Researcher: Let's begin with the starting design, a nanobody of 126 residues, and how it sits on its target, a HalOD1 output domain-containing protein from Natrinema. The stretch shown may be one domain of the whole protein.
Target sequence: MKLDSVEFTTKVIECLADADDLEPTELNYNLQDYIDPDVLIKLGKMEKGTWKITFQVSDHQVTINQDEVIYIDGIKYSEGA
Starting nanobody sequence: EVQLVESGGGLVQAGDSLRLSCTASGRINSRRPRAWFRQAPGKEREFVSVINMRDGSTDYADSVRGRFSISADSAKNTVYLQMNSLKPEDTAVYYCAVAAGLFPTDLRREEKYAHWGQGTQVTVSS

Co-folded model of the target and the binder:
Amino acid sequence: MKLDSVEFTTKVIECLADADDLEPTELNYNLQDYIDPDVLIKLGKMEKGTWKITFQVSDHQVTINQDEVIYIDGIKYSEGA
Amino acid sequence: EVQLVESGGGLVQAGDSLRLSCTASGRINSRRPRAWFRQAPGKEREFVSVINMRDGSTDYADSVRGRFSISADSAKNTVYLQMNSLKPEDTAVYYCAVAAGLFPTDLRREEKYAHWGQGTQVTVSS
């Protein structure tokens, strides 16, 4: 069962903070400046298919897939729902 | 470089209590889950307890539930295992560990952990 898009976006932010050894409230950027949150919402609503998307956030490369696995700079931070 | 140092082990009598500590040094995100495992002589290493540093939620192996309590002090980057009503079968080397990622699944499995301490011996005599 997939998380809703707000919970998934929060997980991405927490993983980015973890990669920088910061708390989420210490980040000095917003995810929405790098990727439209509606794109993440639409991908999260897809019930079938195999996909992987990679995008830049600040100085990090973020990769996510259909199972909500999250990689930051090639390192797996979340194993999905 | 990450180092985990366990302390607090020793020789005690059945029924006694001990408190183990594990302090992390180096660059470790304070929000990753922390766990205790143990290995008795001639046995495979087994899960004891885990605390999710994000929300404080905990889990315990059935053999220690109700007797052991895991807790953490995030400011000191330290996790504790309070062991009450100790039994001879609790005799083992106790290891602390830090999860490989922030949101792993199935935290009872040792392969989910990337950093391990050297262990501290707990011996419980009858």
């Amino acid at each position: 069962m997939k998380l809703d898009s707000v919970e998934f976006t929060t997980k991405v932010i927490e993983c980015l903070a973890d990669a920088d050894d910061l708390e989420p409230t210490e980040l000095n950027y917003n995810l929405q400046d790098y990727i439209d949150p509606d794109v993440l919402i639409k991908l999260g609503k897809m019930e079938k298919g195999t996909w992987k998307i990679t995008f830049q956030v600040s100085d990090h490369q973020v990769t996510i897939n259909q199972d909500e696995v999250i990689y930051i700079d090639g390192i797996k931070y979340s194993e999905g729902a | 470089e990450v180092q985990l140092v366990e302390s607090g082990g020793g020789l005690v009598q059945a029924g006694d209590s001990l408190r183990l500590s594990c302090t992390a040094s180096g660059r470790i995100n304070s929000r990753r889950p922390r766990a205790w495992f143990r290995q008795a002589p001639g046995k495979e290493r087994e899960f004891v307890s885990v605390i999710n540093m994000r929300d404080g939620s905990t889990d315990y192996a059935d053999s220690v539930r109700g007797r052991f309590s895991i807790s953490a002090d995030s400011a000191k980057n330290t996790v504790y295992l309070q062991m009450n009503s100790l039994k001879p079968e609790d005799t083992a080397v106790y290891y602390c560990a830090v999860a490989a990622g922030l949101f792993p699944t199935d935290l009872r499995r040792e392969e989910k952990y990337a950093h391990w301490g050297q262990g501290t011996q707990v011996t419980v005599s009858s």
Where does it bind?

Modeller: The model can't settle on a placement for it, so no starting contacts can be described with any trust. Poses here are computed, and each verdict on binding is a forecast resting on a modelled interface score, not a measurement; whether any of these designs really binds is unknown. Residues are numbered straight along each chain, not by an antibody scheme.

Researcher: The first mutant is p.Ile28Leu + p.Thr105Lys. Residue 28 is in CDR1, the first binding loop, and 105 is in CDR3, the third. What did the old residues touch, and what happens?

Modeller: Without a trusted starting pose, the old contacts are unknown. The double mutant scores above the start in the prediction, so both changes are carried forward. It also has a readable pose. The binder's Lys105 packs against Glu79, Gly80 and Ala81 near the target's C-terminal end, its backbone hydrogen-bonds to Glu79, and its side chain hydrogen-bonds to the backbone of Ala81. Leu28 has no lasting contact with the target. A positive lysine plausibly suits the acidic Glu79, but the changes came together, so neither can be given the credit.

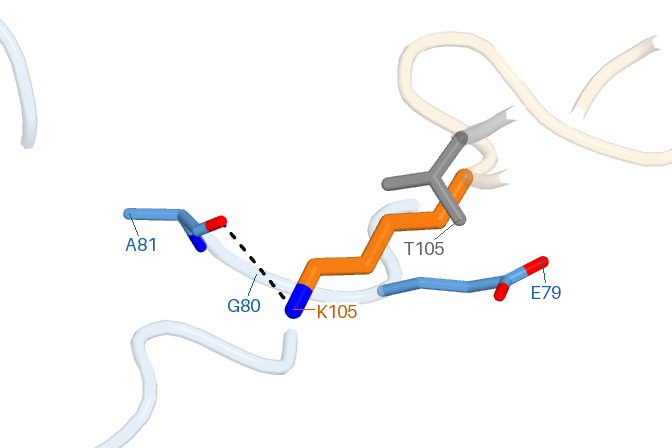
Close-up of p.Thr105Lys, with the old side chain in gray, the new one in orange and the target's Glu79, Gly80 and Ala81 in blue. Here and below, any dashes link polar atoms that lie close in one sampled model; the text follows the consensus of the predictions, so the two can differ.

Researcher: Next is p.Leu102Ile in CDR3. What is Leu102 doing in the best design so far?

Modeller: It lies against the target's Glu14 and Cys15, on a helix, while its backbone pairs with the backbone of Tyr77, on a strand. With isoleucine there, predicted binding is far weaker, and the best design so far stays as it was. The mutant has no trustworthy pose, so its new contacts can't be read. Both side chains are greasy and equal in bulk, so neither polarity nor size explains the drop. The contacts don't either.

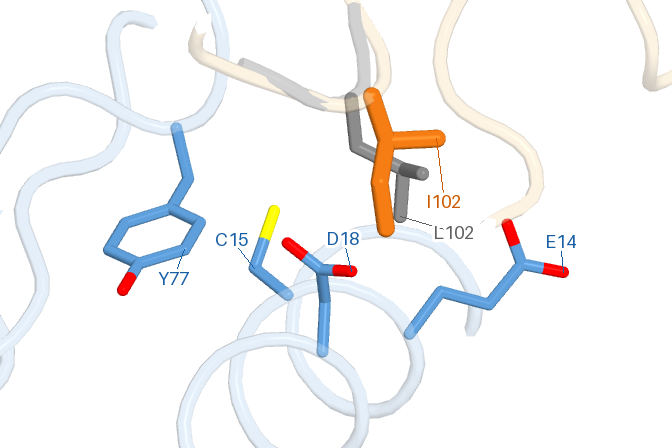
Close-up of p.Leu102Ile beside the target's Glu14, Cys15, Asp18 and Tyr77.

Researcher: Now p.Arg31Leu, in CDR1. Which target residues does Arg31 meet?

Modeller: Two acidic ones: it forms salt bridges with Glu14 and Glu23. The leucine mutant comes out far behind in the prediction and is dropped. Its pose is too uncertain to show what Leu31 would touch. The likely reason is charge, since leucine can't form a salt bridge with either glutamate.

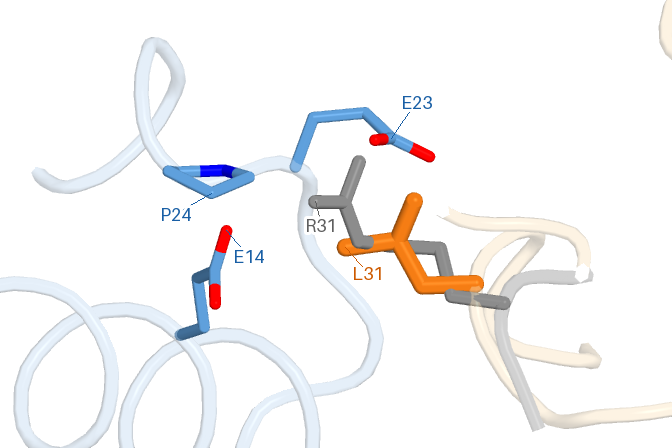
Close-up of p.Arg31Leu beside the target's Glu14, Glu23 and Pro24.

Researcher: Back to CDR3, with p.Lys105Glu. This reverses the charge of a residue that packs on Glu79, Gly80 and Ala81 and hydrogen-bonds to Glu79 and Ala81. How does it fare?

Modeller: It scores far below the best design so far in the prediction, so Lys105 stays. No dependable pose emerges for Glu105. A reasonable inference is repulsion: the change sets a negative side chain near the target's own negative Glu79.

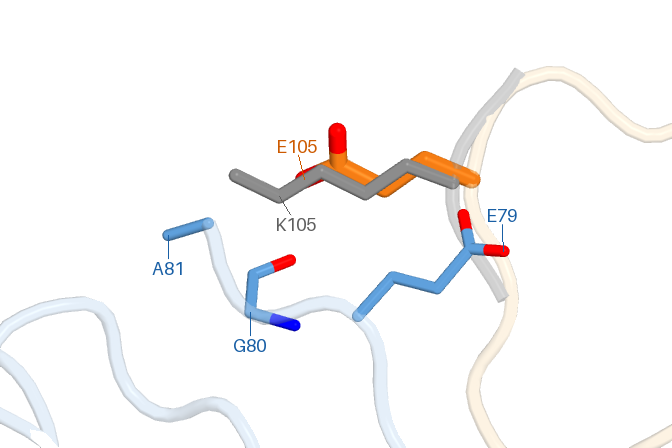
Close-up of p.Lys105Glu beside the target's Glu79, Gly80 and Ala81.

Researcher: The next mutant is p.Arg32Glu, another charge reversal, this time in CDR1. What does Arg32 hold?

Modeller: It makes a salt bridge with the target's Asp18, on a helix. Swapped for glutamate, the design's predicted binding is much weaker, and the change isn't kept. The model gives no reliable placement for the mutant. Two negative side chains would probably repel each other where a salt bridge had been.

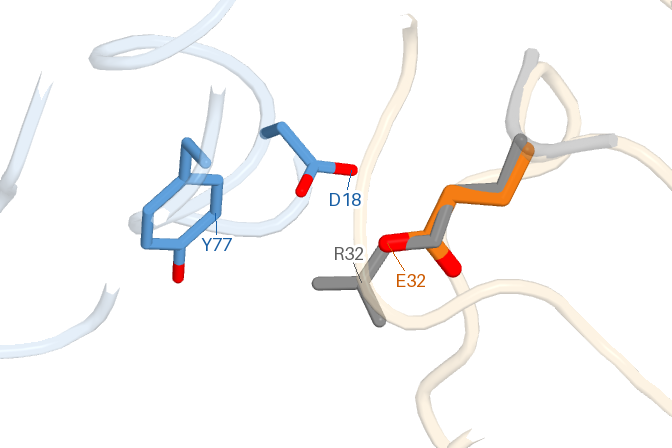
Close-up of p.Arg32Glu, with the mutant laid onto the earlier design's pose, beside the target's Asp18 and Tyr77.

Researcher: What about p.Lys105Ile? It removes the charge at 105 without reversing it, and Lys105 still has the contacts with Glu79, Gly80 and Ala81 described before.

Modeller: This one comes out behind in the prediction, plainly though not drastically, so lysine remains. Here the pose can be read. Ile105 keeps the backbone hydrogen bond to Glu79 and some packing on it, but the contacts with Gly80 and Ala81 are gone. Isoleucine is shorter and uncharged, which probably accounts for the weaker hold on this end of the target.

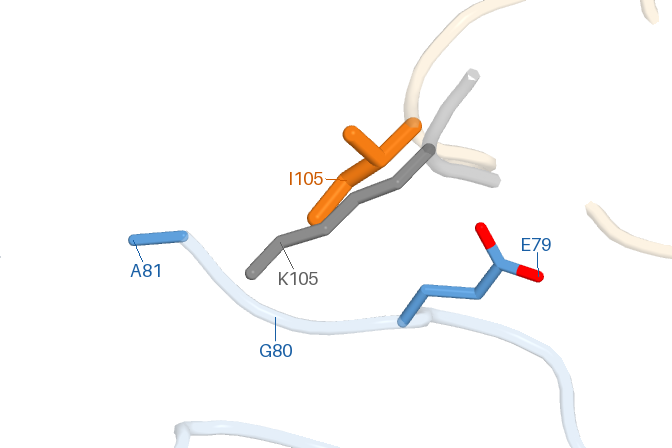
Close-up of p.Lys105Ile beside the target's Glu79, Gly80 and Ala81.

Researcher: Consider p.Phe103Val, also in CDR3. What does the phenylalanine contribute?

Modeller: Quite a lot. Phe103 packs on the target's Lys11, Glu14, Cys15 and Ser78, and its backbone pairs with those of Tyr77 and Glu79. The valine mutant is predicted to bind far more weakly, so Phe103 is retained. Its pose isn't dependable enough to list contacts. Valine is much smaller and has no aromatic ring, so it probably can't cover the same surface.

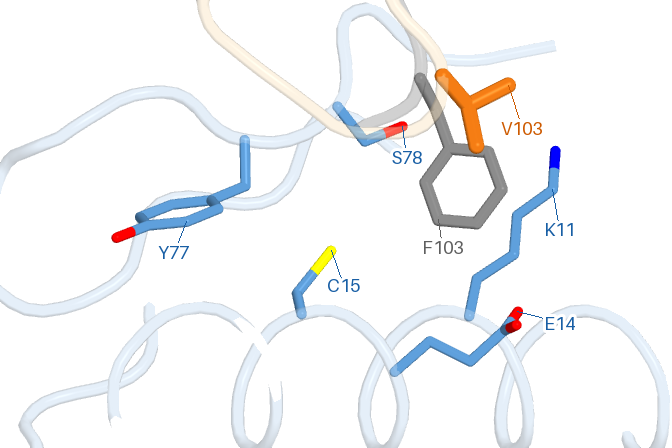
Close-up of p.Phe103Val, with the mutant laid onto the earlier design's pose, beside the target's Lys11, Glu14, Cys15, Tyr77 and Ser78.

Researcher: And p.Phe103Met at the same place? Methionine is greasy and longer than valine, and the phenylalanine it replaces has the same contacts as before.

Modeller: The prediction again puts the mutant far below the best design so far, which is unchanged. Once more there is no pose to trust. Methionine restores some bulk but not the flat ring, so the aromatic side chain itself seems to matter here.

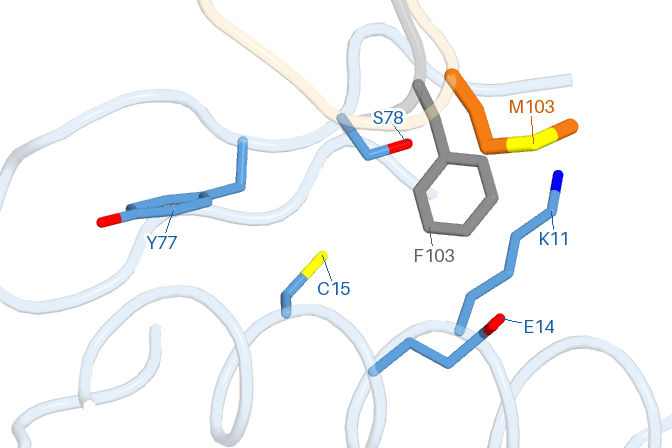
Close-up of p.Phe103Met, with the mutant laid onto the earlier design's pose, beside the target's Lys11, Glu14, Cys15, Tyr77 and Ser78.

Researcher: Then p.Lys112Arg, toward the end of CDR3. The positive charge is kept. What does Lys112 touch?

Modeller: The target's Glu79, through both packing and a salt bridge. Even so, with arginine in its place the design scores far below the best in the prediction, and the change is set aside. The model finds no reliable placement. Charge can't be the explanation, because it is preserved; arginine's bulkier end group may fit less well, but the contacts don't settle it.

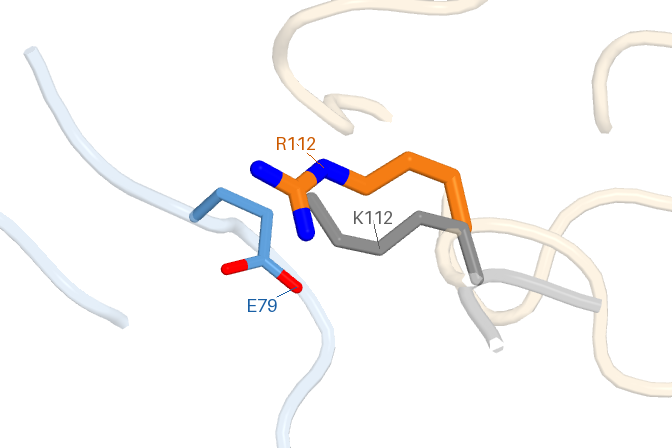
Close-up of p.Lys112Arg beside the target's Glu79.

Researcher: The reverse kind of swap comes next, p.Arg32Lys in CDR1. Arg32 has its salt bridge with Asp18, and lysine could in principle make one too. Does it?

Modeller: That can't be seen, because the mutant lacks a trustworthy pose. Its predicted binding is far weaker, so Arg32 stays. Positive charge alone therefore seems not to be enough at 32; the larger charged group of arginine probably matters as well.

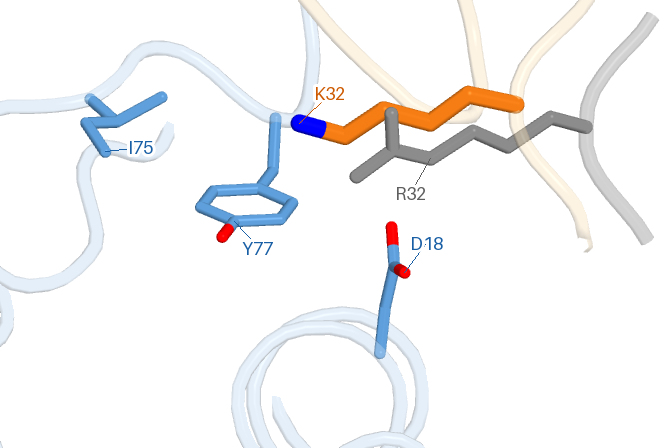
Close-up of p.Arg32Lys beside the target's Asp18, Ile75 and Tyr77.

Researcher: Now p.Leu28Thr, in CDR1. Leu28 came in with the first mutant and has no lasting target contact. What does threonine do?

Modeller: The mutant comes out ahead in the prediction, by a plain margin, and Thr28 is carried forward. The contacts don't explain why. Thr28 only grazes the target's Asp21, while two contacts elsewhere disappear: the binder's Arg27 no longer packs on Asp21, and Lys105 no longer packs on Ala81.

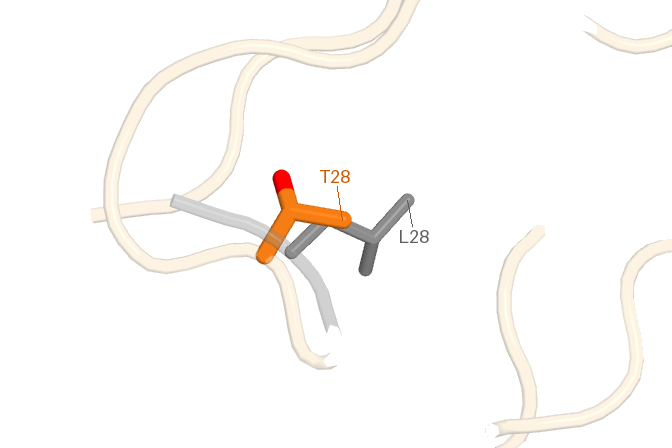
Close-up of p.Leu28Thr, where no target residue is near enough to be drawn.

Researcher: With Thr28 in place, the next mutant is p.Arg32Tyr. In this best design so far, Arg32 both packs on Asp18 and forms a salt bridge with it. Can an aromatic residue stand in?

Modeller: Not according to the prediction, which places the mutant far below. Arginine is kept, and the pose for Tyr32 is too unsure to interpret. Tyrosine offers size and a ring but no positive charge to answer Asp18, which is the likeliest shortcoming.

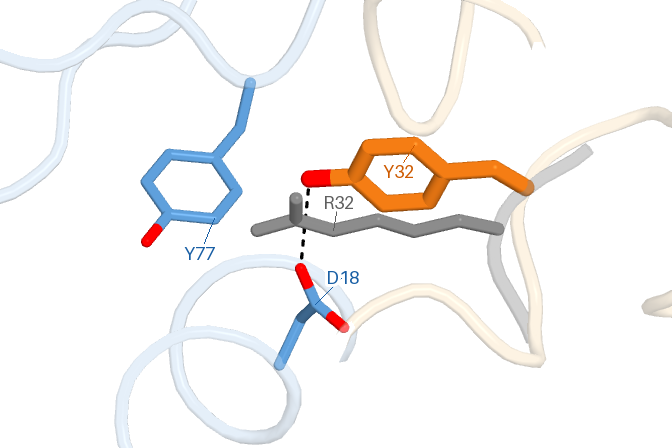
Close-up of p.Arg32Tyr beside the target's Asp18 and Tyr77.

Researcher: And p.Arg32Gln? Glutamine is polar but uncharged, and it would replace the same packing and salt bridge with Asp18.

Modeller: Predicted binding is again much weaker, so this change is not adopted either. No firm pose is available. Glutamine can hydrogen-bond but can't form a salt bridge, so polarity without charge appears insufficient beside Asp18.

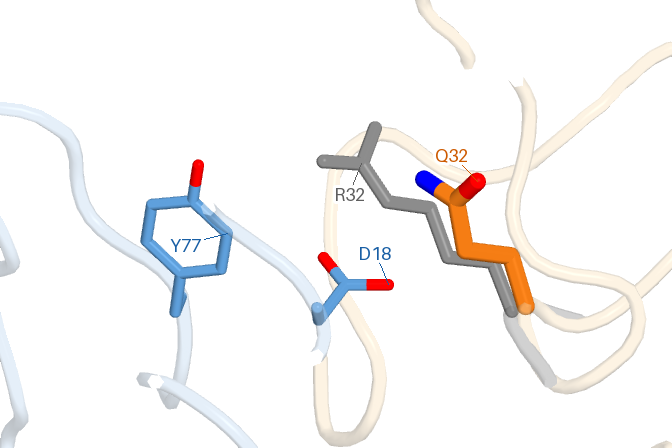
Close-up of p.Arg32Gln, with the mutant laid onto the earlier design's pose, beside the target's Asp18 and Tyr77.

Researcher: Moving to CDR3, the mutant is p.Gly101Ile. Glycine has no side chain to speak of. What does it reach at present?

Modeller: It makes only marginal contact with the target's Lys76 and Tyr77. The isoleucine mutant scores far above the previous best in the prediction, and it becomes the best design so far. Ile101 now packs along Lys76, Tyr77, Ser78 and Glu79. In CDR1, Arg27 packs on Asp21 again, Ser30 gains a hydrogen bond to Glu23, and Arg31 packs on Glu23. The likely reason is size: a bulky greasy side chain covers target surface that glycine leaves open.

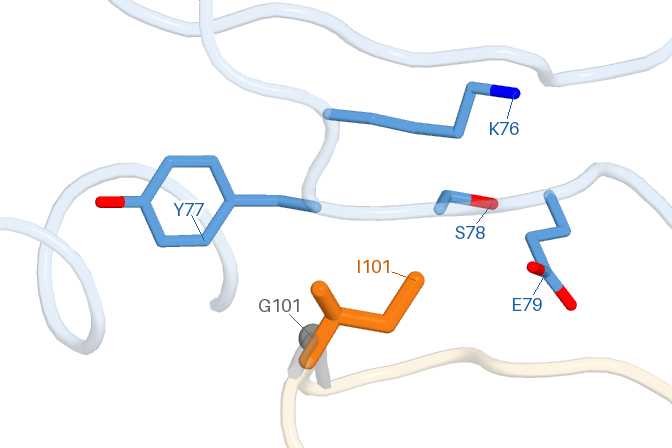
Close-up of p.Gly101Ile beside the target's Lys76, Tyr77, Ser78 and Glu79.

Researcher: On top of Ile101 comes p.Asn29Leu + p.Leu102Thr, one change in CDR1 and one in CDR3. What is at stake?

Modeller: Asn29 packs on Asp18, hydrogen-bonds to both its side chain and its backbone, and has a backbone hydrogen bond to Asp21. Leu102 packs on Glu14, Cys15 and Asp18, with its backbone paired to Tyr77. The double mutant scores about level in the prediction, so the best design so far is left as it was. Leu29 keeps only the backbone bond to Asp21. Thr102 keeps its predecessor's contacts and adds a hydrogen bond to Asp18. Elsewhere, Thr28 gains a hydrogen bond to Asp21 and Arg31 shifts its packing from Glu23 to Ala17 and Asp18, while Arg27 loses its packing on Asp21 and Arg54, in CDR2, loses its salt bridge with Glu14. Gains and losses seem to offset each other, and the two changes can't be separated.

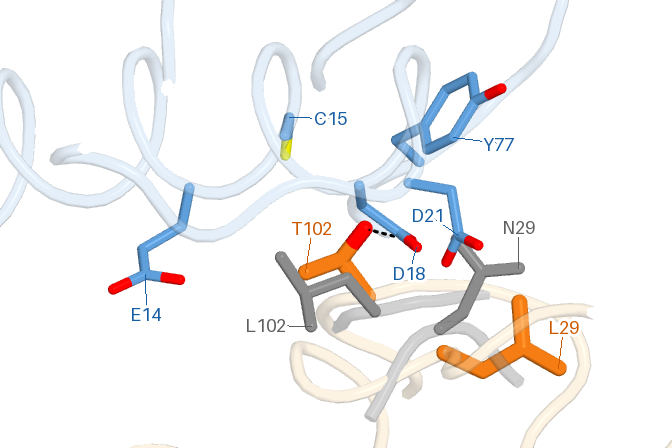
Close-up of p.Asn29Leu + p.Leu102Thr beside the target's Glu14, Cys15, Asp18, Asp21 and Tyr77.

Researcher: Another pair, p.Leu102Gly + p.Phe103Val, shrinks two neighbours in CDR3. Leu102 has the contacts just described, and Phe103 still packs on Lys11, Glu14, Cys15 and Ser78, with backbone bonds to Tyr77 and Glu79. The result?

Modeller: Far behind in the prediction, so both original residues stay. The mutant has no pose worth reading. Losing bulk at both places probably costs contact with the target. Valine at 103 also did badly alone, in an earlier background, but this pair doesn't show how much glycine adds to the damage.

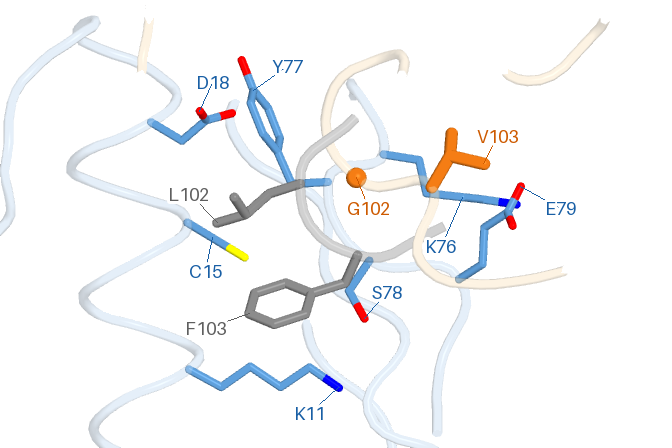
Close-up of p.Leu102Gly + p.Phe103Val, with the mutant laid onto the earlier design's pose, beside the target's Lys11, Cys15, Asp18, Lys76, Tyr77, Ser78 and Glu79.

Researcher: Next, p.Leu102Lys. This puts a positive charge where leucine packs on Glu14, Cys15 and Asp18 and pairs with Tyr77. With two acidic residues nearby, does it help?

Modeller: No, the mutant's predicted binding is far weaker, and Leu102 is retained. This pose is readable. Lys102 keeps the backbone pairing with Tyr77 and packs on Asp18, but it loses Glu14 and Cys15 and forms no salt bridge. Asn29 also loses its packing on Asp18 and both hydrogen bonds to that residue. The long, charged side chain seems a poor replacement for leucine's compact, greasy one.

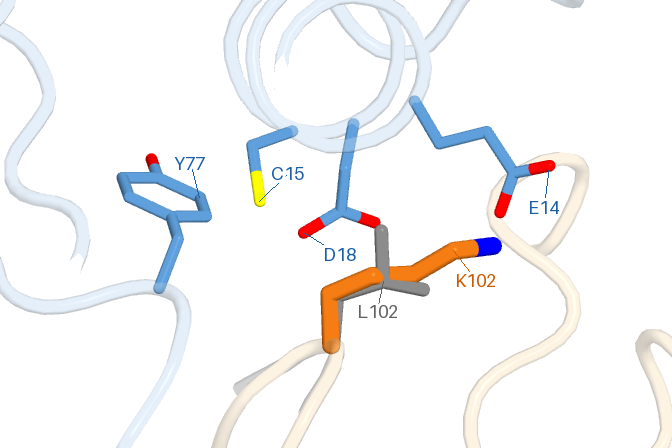
Close-up of p.Leu102Lys beside the target's Glu14, Cys15, Asp18 and Tyr77.

Researcher: So which design stands as the overall best?

Modeller: The one carrying Thr28, Ile101 and Lys105. It scores far above the start in the prediction, and its modelled interface is a confident one.
Final nanobody sequence: EVQLVESGGGLVQAGDSLRLSCTASGRTNSRRPRAWFRQAPGKEREFVSVINMRDGSTDYADSVRGRFSISADSAKNTVYLQMNSLKPEDTAVYYCAVAAILFPKDLRREEKYAHWGQGTQVTVSS

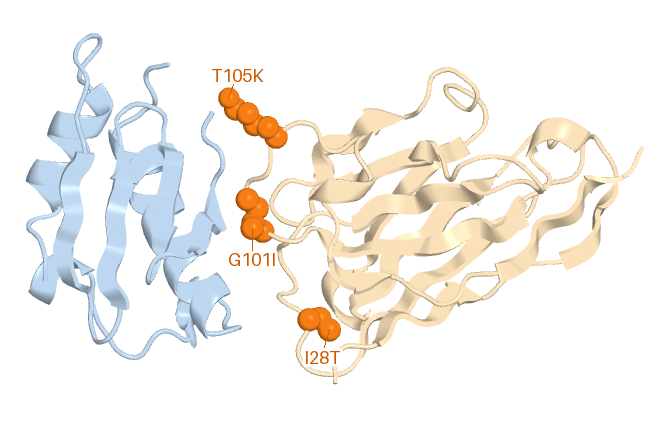
The whole final complex, with the target in pale blue, the nanobody in pale orange, and the side chains that differ from the start as orange spheres.

Researcher: What does this target want from a binder, then?

Modeller: The predictions favor positive charge in CDR1 facing the target's acidic patch. Arg32 answers Asp18, and glutamate, lysine, tyrosine and glutamine all fall far short, so keep arginine itself. Arg31 bridges Glu14 and Glu23, and the one replacement tried, leucine, does badly. Arg54 also bridges Glu14, though no change there is tested.

In CDR3, the predictions favor greasy bulk along the strand and the neighbouring helix. Position 101 wants a side chain with reach, as isoleucine shows against glycine. Position 103 wants an aromatic ring, since neither valine nor methionine suffices. Leu102 is best left alone: isoleucine and lysine both cost a great deal, while threonine holds level only alongside the change at Asn29.

Near the target's C-terminal end, lysine is favored at 105 over isoleucine and, more strongly, over glutamate; its advantage over the original threonine was never isolated. Lys112 should stay lysine, as even arginine is predicted to be much worse. Threonine at 28 is favored over leucine, for reasons the contacts don't reveal. Above all, avoid negative charge facing Asp18 or Glu79, and don't assume that a similar residue will be an equal one.